# Recognizing the helices and loops of CbiX with a minibinder

A surface that mixes hydrocarbon, charge and exposed backbone asks several things of a partner at once. Nonpolar side chains must be matched in shape, while polar groups that lose their water need something in its place. The site considered here, on the cobalamin (vitamin B12) biosynthesis protein CbiX from Pseudomonadota, poses this problem to a helical minibinder of 64 residues.

The target sequence, which may be one domain of the protein, is: MSSTQKKAVVLFGHGARDPQWAEPMKRLQSILIGQLPNVQVELAFLELMAPSLPDTVDCMAQGGVTHIQVVPIFFGRGGHLKNDFPVIMAELKARHPGLNIEATSAVGQWDAVWQAIANEIVQQV

The starting binder is: SEEEEKERARAAFTSFLVLSFLVFRIEDARAKGAGATAEQRRERRRAFFAEKRRSTEPFLRSLQ

Co-folded model of the target and the binder:
Amino acid sequence: MSSTQKKAVVLFGHGARDPQWAEPMKRLQSILIGQLPNVQVELAFLELMAPSLPDTVDCMAQGGVTHIQVVPIFFGRGGHLKNDFPVIMAELKARHPGLNIEATSAVGQWDAVWQAIANEIVQQV
Amino acid sequence: SEEEEKERARAAFTSFLVLSFLVFRIEDARAKGAGATAEQRRERRRAFFAEKRRSTEPFLRSLQ
Repeated sequence: MSSTQKKAVVLFGHGARDPQWAEPMKRLQSILIGQLPNVQVELAFLELMAPSLPDTVDCMAQGGVTHIQVVPIFFGRGGHLKNDFPVIMAELKARHPGLNIEATSAVGQWDAVWQAIANEIVQQV
Repeated sequence: SEEEEKERARAAFTSFLVLSFLVFRIEDARAKGAGATAEQRRERRRAFFAEKRRSTEPFLRSLQ
């Protein structure tokens, strides 16, 4: 890794017409900013809300970010994520060939997330 | 199509609810560690679910 690395995380959500639906992402952003010193933490949305993922990545690149981890915050059906997200990621990598742009799987696919939900259910039984 | 838009809205709603609950858990654990009493935590829980019921009712009704 070079001494000029500037890292960012993008919390990538679906977006909604109701701005209240972004509130839990903003709270997660605040938590992560407190836990990840020297990492820029940004929000981006697939549709209906600004900023879009391409605009967020463009801005971060202009600000000198060199490494981006995109975290898709999706729990439900994966159809639009399966079809749309890979195309967006490929376009961003092509547009920013000097950036290291990676993505995790959607958080709804993480065993640790489901284990946390299961732990709560067990406590309620 | 209209059906695809409805599926996207349902997916966004699901993500909103699940993420809201997970963040509530994180914040509740931090409040306990910061010395919040059991009564304060119960009131925070009541407020959380009351707010989610109020804010989600129009969308849930639209699914009928």

The target's helices contribute nonpolar residues such as W21, P24, M25, L28 and I31, along with the charged R27 and E120. Its loops supply H14, E47 and the stretch from I73 to G76. The binder meets this surface mainly through its first helix.

Each trial mutates the best design so far, called the baseline, and is compared with it. However plausible they seem, the structures and binding effects described here are predictions, not measurements.

## The nonpolar face of the first helix

Trial 1 makes the mutation F16L in the binder's first helix, where the phenylalanine lies against target W21 and P24. Computationally, the binder carrying F16L binds far less favorably than the baseline. The variant cannot be placed reliably on the target, so the contacts of the leucine are unknown. A flat aromatic ring is a good partner for tryptophan and proline rings, and a smaller, branched side chain probably cannot cover them as well. The binder keeps F16.

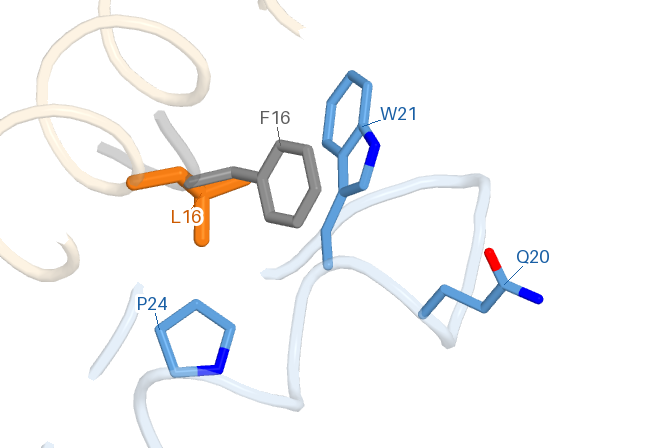
Binder mutation F16L is shown with the old side chain in gray, the new one in orange, and target Q20, W21 and P24 in blue. Each close-up shows one of several predicted models, with close polar atoms joined by dashes; only those that persist from model to model count as bonds in the text.

Trial 2 tests L19Y. Binder L19 reaches between two parts of the target, touching P24 and M25 on a helix and I73 and F75 on a loop. If we introduce L19Y, what we see is much looser predicted binding. No dependable model of the complex emerges. Tyrosine may be too long and rigid for this space, and its hydroxyl would enter nonpolar surroundings. The mutation is dropped.

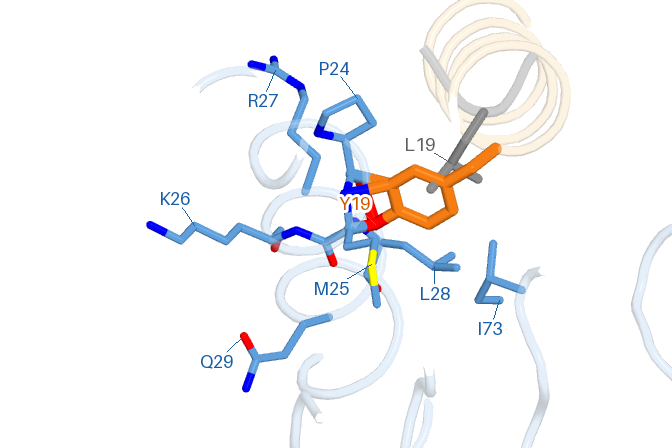
Binder mutation L19Y is shown among target residues including P24, M25, L28 and I73.

Trial 3 makes L19F, replacing the same leucine, between target P24, M25, I73 and F75, with a ring that has no hydroxyl. Swap in L19F and the binder ends up much weaker in the prediction. Its position on the target is again uncertain. The hydroxyl therefore cannot be the whole explanation for tyrosine, and the size or shape of the ring is the likelier cause. Leucine stays.

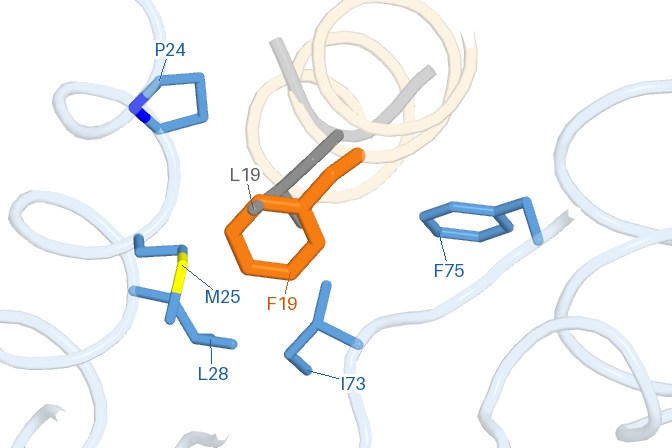
Binder mutation L19F is shown with target P24, M25, L28, I73 and F75.

Trial 4 moves one turn along the binder helix to V23A, shortening a valine that rests on target R27 and L28. The modelled interface after V23A is plausibly far less stable. There is no trustworthy arrangement from which to read new contacts. Alanine generally suits a helix better than valine does, so the likely cost is the loss of nonpolar contact at the interface. The starting design remains the baseline.

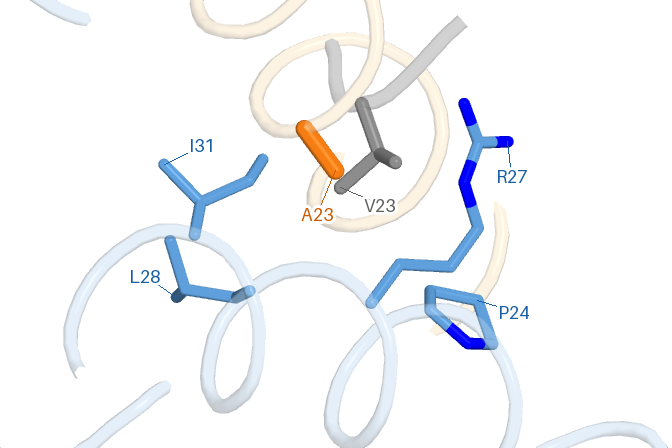
Binder mutation V23A is shown with target P24, R27, L28 and I31.

## The target loop and positions near and far from it

Trial 5 introduces S15D. The binder's serine touches target F75 and forms a hydrogen bond to its backbone. Once the S15D variant is considered, binding to the target is expected to increase relative to the baseline. The aspartate lies against target F74 and F75 and hydrogen-bonds to the backbone of both F75 and G76. Loops often leave amide NH groups free, and a carboxylate can accept bonds from neighboring amides together, which probably anchors this loop better than a hydroxyl does. S15D joins the baseline.

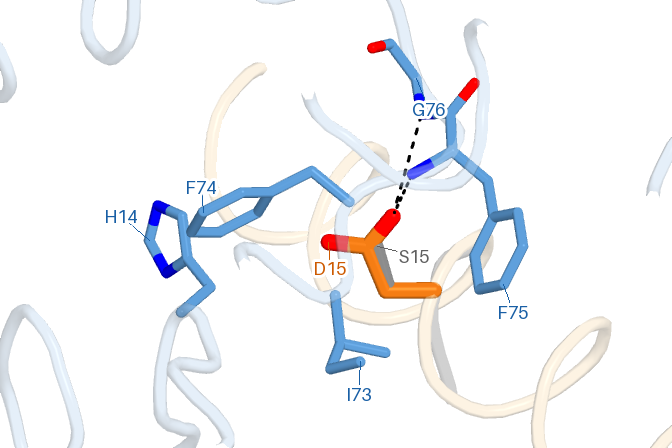
Binder mutation S15D is shown with target H14, I73, F74, F75 and G76.

Trial 6 makes A34R, farther along the binder's first helix, where the alanine has no lasting contact with the target. Computationally, the binder carrying A34R binds comparably to the baseline. The arginine also finds no regular partner, presumably because it sits too far from the site, and it is not retained.

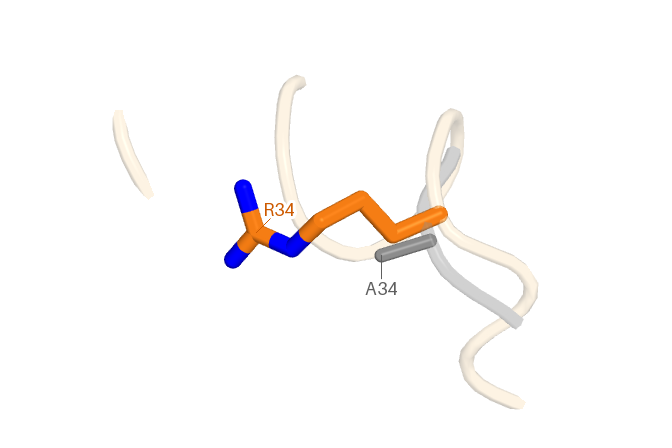
Binder mutation A34R is shown, with no target residue close enough to draw.

Trial 7 applies L19F to the binder that now carries D15. Here the leucine touches target P24, M25 and I73. If we introduce L19F, the prediction is much looser binding. As before, the complex has no reliable geometry. The added hydrogen bonding a turn away does not appear to compensate for the ring, and the binder keeps L19.

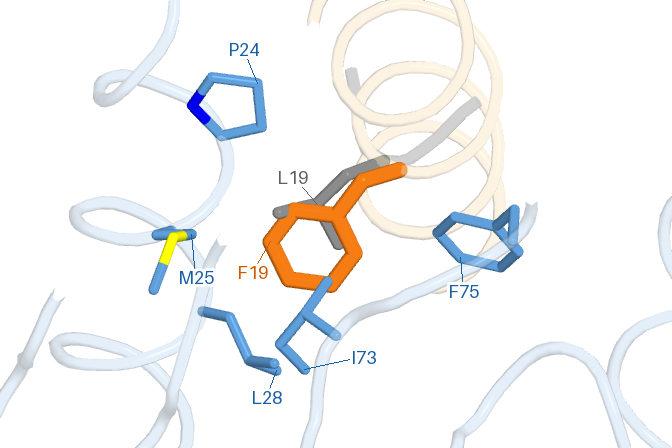
Binder mutation L19F is drawn beside target P24, M25, L28, I73 and F75.

Trial 8 tests D15P, replacing the aspartate that contacts target F74 and F75 and bonds to the backbone of F75 and G76. Swap in D15P and the binder is predicted to end up weaker. Proline still touches target F75 but makes none of those hydrogen bonds.

The surrounding contacts also shift. Binder A11 now meets target H14, binder T14 meets target F75, binder L19 trades target I73 for L28, and binder L22 loses target F75. The missing hydrogen bonds are a likely cause of the decline, perhaps together with proline's tendency to distort a helix. Aspartate stays.

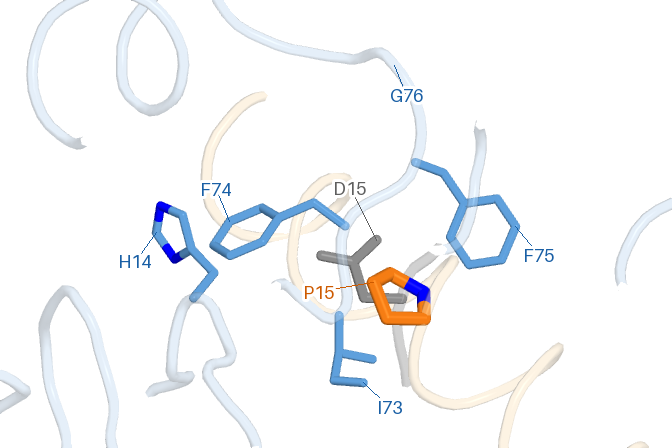
Binder mutation D15P is shown with target H14, I73, F74, F75 and G76.

## The rim and the outer surface

Trial 9 makes R25L in the first helix. The binder's arginine forms a salt bridge with target E120, and it both touches target A116 and hydrogen-bonds to its backbone. The modelled interface after R25L is plausibly more stable. Leucine gives up those interactions and simply rests against target E120.

An exposed salt bridge often earns little, since both charges are already well solvated and a long side chain must lose mobility to form it. Leucine may do better by covering the hydrocarbon part of the glutamate, although the contacts alone do not establish this. R25L is carried forward with S15D.

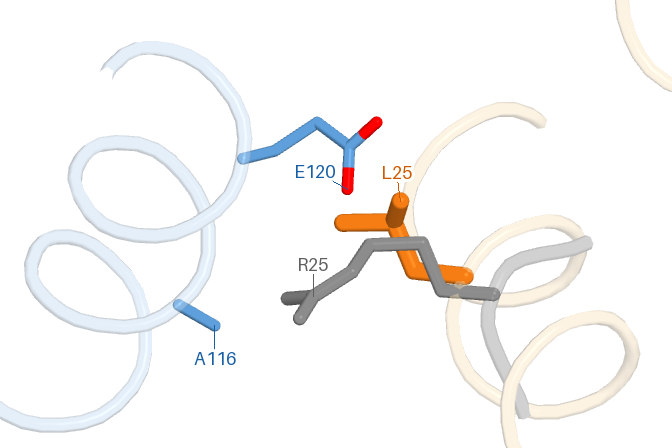
Binder mutation R25L is shown with target A116 and E120.

Trial 10 introduces A29E one turn farther on, at an alanine that does not consistently touch the target. With the A29E variant, binding is expected to stay level with the baseline. The glutamate gains no stable contact and probably remains in water. The baseline is unchanged.

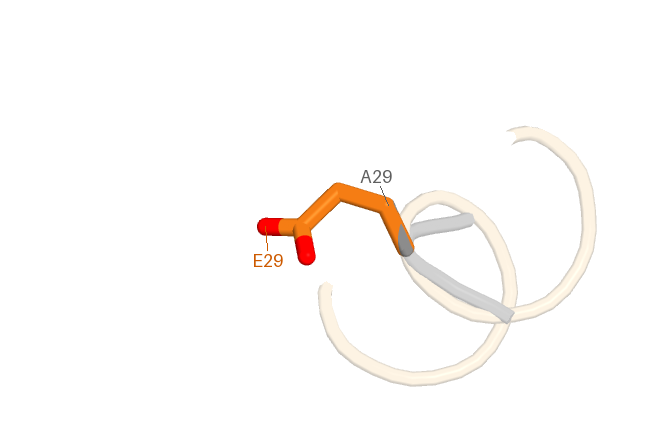
Binder mutation A29E is shown, with no target residue within drawing range.

Trial 11 combines A11E, F13L and R30E in the first helix. Binder A11 has no regular target partner, binder F13 lies against target W21, and binder R30 only grazes target I31. Computationally, the binder carrying these mutations binds unfavorably compared with the baseline.

Binder E11 gains a hydrogen bond to the backbone of target G78, binder L13 still touches target W21, and binder E30 has no persistent contact. Losing an aromatic partner for the tryptophan could matter, as could the shift toward negative charge, but the effects cannot be separated. None of the three is kept.

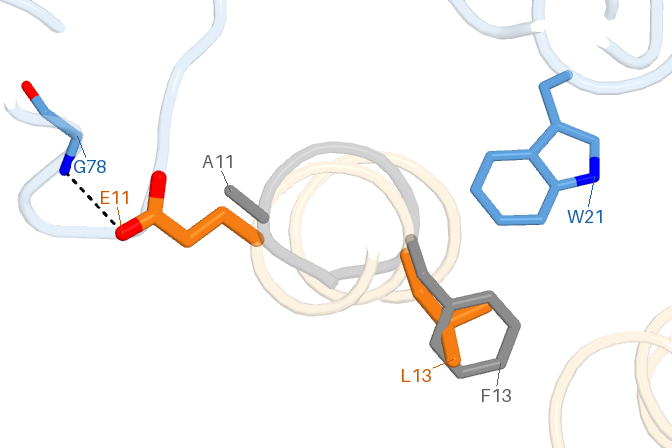
Binder mutations A11E and F13L are shown with target W21 and G78.

Trial 12 makes K52M in the binder's second helix, at a lysine with no sustained target contact. If we introduce K52M, what we see is steady predicted binding. Methionine does not engage the target either, so its nonpolar surface presumably adds nothing to the interface. Lysine stays.

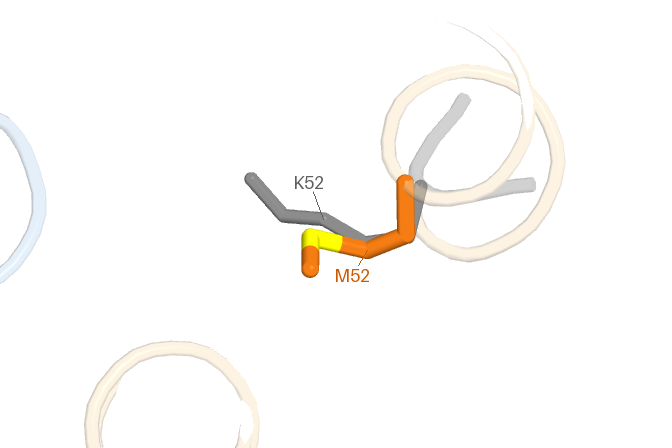
Binder mutation K52M is shown, with no target residue near enough to appear.

Trial 13 applies A34R to the baseline containing L25, in which binder A34 still lacks a target partner. Swap in A34R and the design is predicted to bind much like the baseline. The arginine again makes no lasting contact, consistent with a position outside the interface, and is set aside.

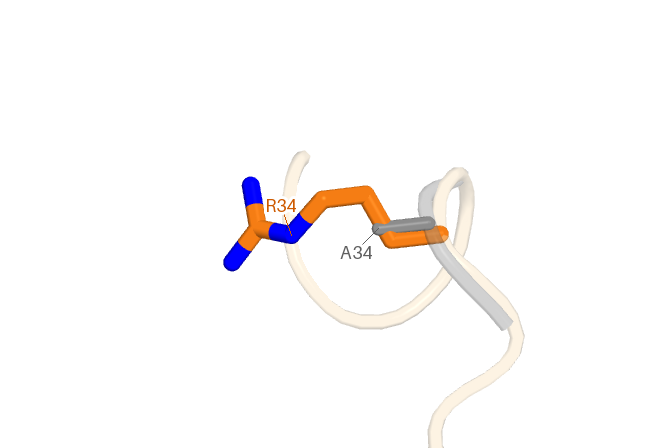
Binder mutation A34R is drawn without target residues, as none lies close enough.

Trial 14 tests T14I, at a first-helix threonine that just brushes target G76. The modelled interface after T14I is plausibly as stable as before. Isoleucine makes the same marginal contact, probably too slight for the exchange of a hydroxyl for hydrocarbon to count. The baseline does not change.

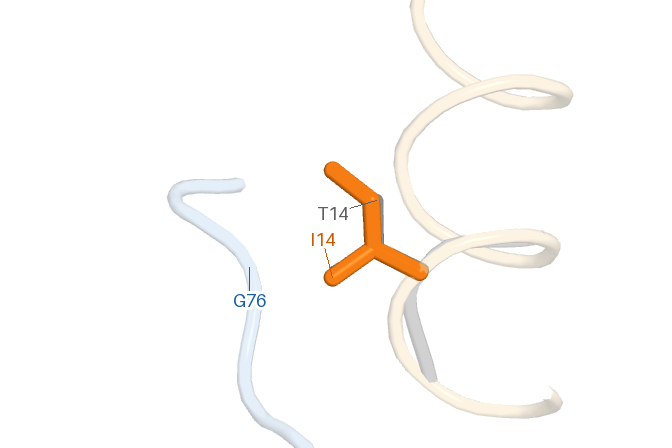
Binder mutation T14I is shown with target G76.

Trial 15 combines R10I, T14I and R30M along the first helix. Binder R10 has no settled target contact, while binder T14 and R30 lightly touch target G76 and I31, respectively. Once this variant is considered, binding is expected to increase relative to the baseline.

The contacts do not explain the gain: binder I10 remains without a partner, and I14 and M30 only graze the same target residues. All three mutations replace polar side chains with nonpolar ones, which might affect the helix itself or the binder's overall charge. T14I alone makes no clear difference, and the other two are not tested separately, so the credit belongs to the set. All three enter the baseline.

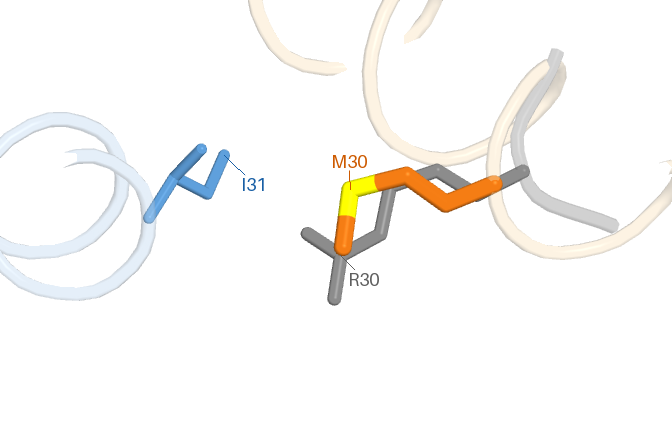
Binder mutation R30M is shown with target I31.

## The central pocket and its flanking salt bridges

Trial 16 combines R8K, L19W and R45N. Binder R8 touches target H14 and pairs with target E47, and binder L19 sits against target P24, M25 and I73. Binder R45, in the second helix, forms a salt bridge with target E120. Computationally, the binder carrying these mutations binds far less favorably than the baseline.

Binder K8 keeps the bridge to target E47 but loses target H14, and binder N45 merely brushes target Q124. Binder W19 contacts target P24, L28, I73 and V107 and hydrogen-bonds to the backbone of I73. Elsewhere, binder L22 gains target I117, while binder A12 and D15 lose their close packing with target H14 and F75, respectively.

The large indole may win its contacts by displacing its neighbors. That would agree with the other aromatic replacements at this position, but the two arginine mutations may also contribute. The variant is not kept.

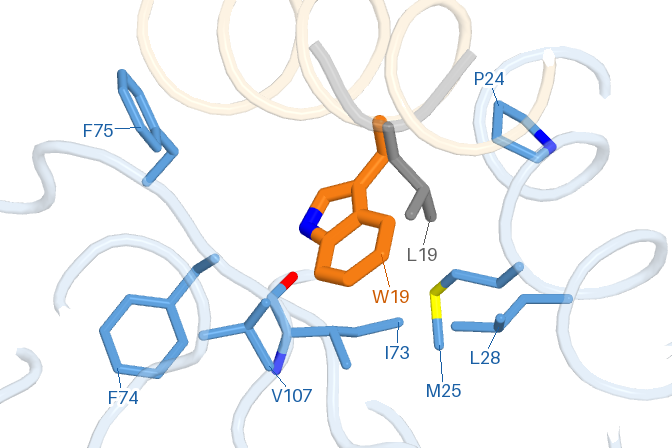
Binder mutation L19W is shown with target P24, M25, L28, I73, F74, F75 and V107.

## The assembled interface

The best design overall is that of trial 15, which carries R10I, T14I, S15D, R25L and R30M. It is predicted to bind far better than the starting design, and its interface is modelled with confidence.

Its sequence is: SEEEEKERAIAAFIDFLVLSFLVFLIEDAMAKGAGATAEQRRERRRAFFAEKRRSTEPFLRSLQ

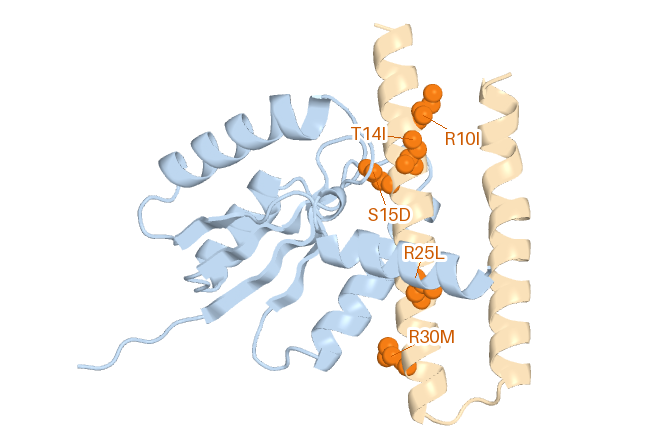
The whole final complex is shown with the target in pale blue, the binder in pale orange, and the side chains that differ from the start as orange spheres.

The predictions favor a helix with a closely fitted nonpolar face. On the binder, this means an aromatic ring at position 16 against target W21 and P24, leucine at 19 against target P24, M25 and I73, and valine rather than alanine at 23, which in the final model touches target P24. Beside this face, they favor aspartate at binder position 15 to hydrogen-bond with the backbone of target F75 and G76.

At the rim, the predictions prefer leucine to arginine at binder position 25, even next to target E120, and they favor binder I10, I14 and M30 as a group. The final model also places binder A12, F13 and F59 against target W21, and binder V18 and L22 against target F75. Salt bridges join binder E5, R8, E27 and R45 to target R17, E47, R27 and E120, respectively. None of these supporting contacts is tested in isolation.

The changes to avoid, by these predictions, are an aromatic ring at binder position 19, smaller side chains at 16 or 23, and proline at 15. The mutations tried at binder positions 29, 34 and 52, which do not engage the target, are expected to offer little.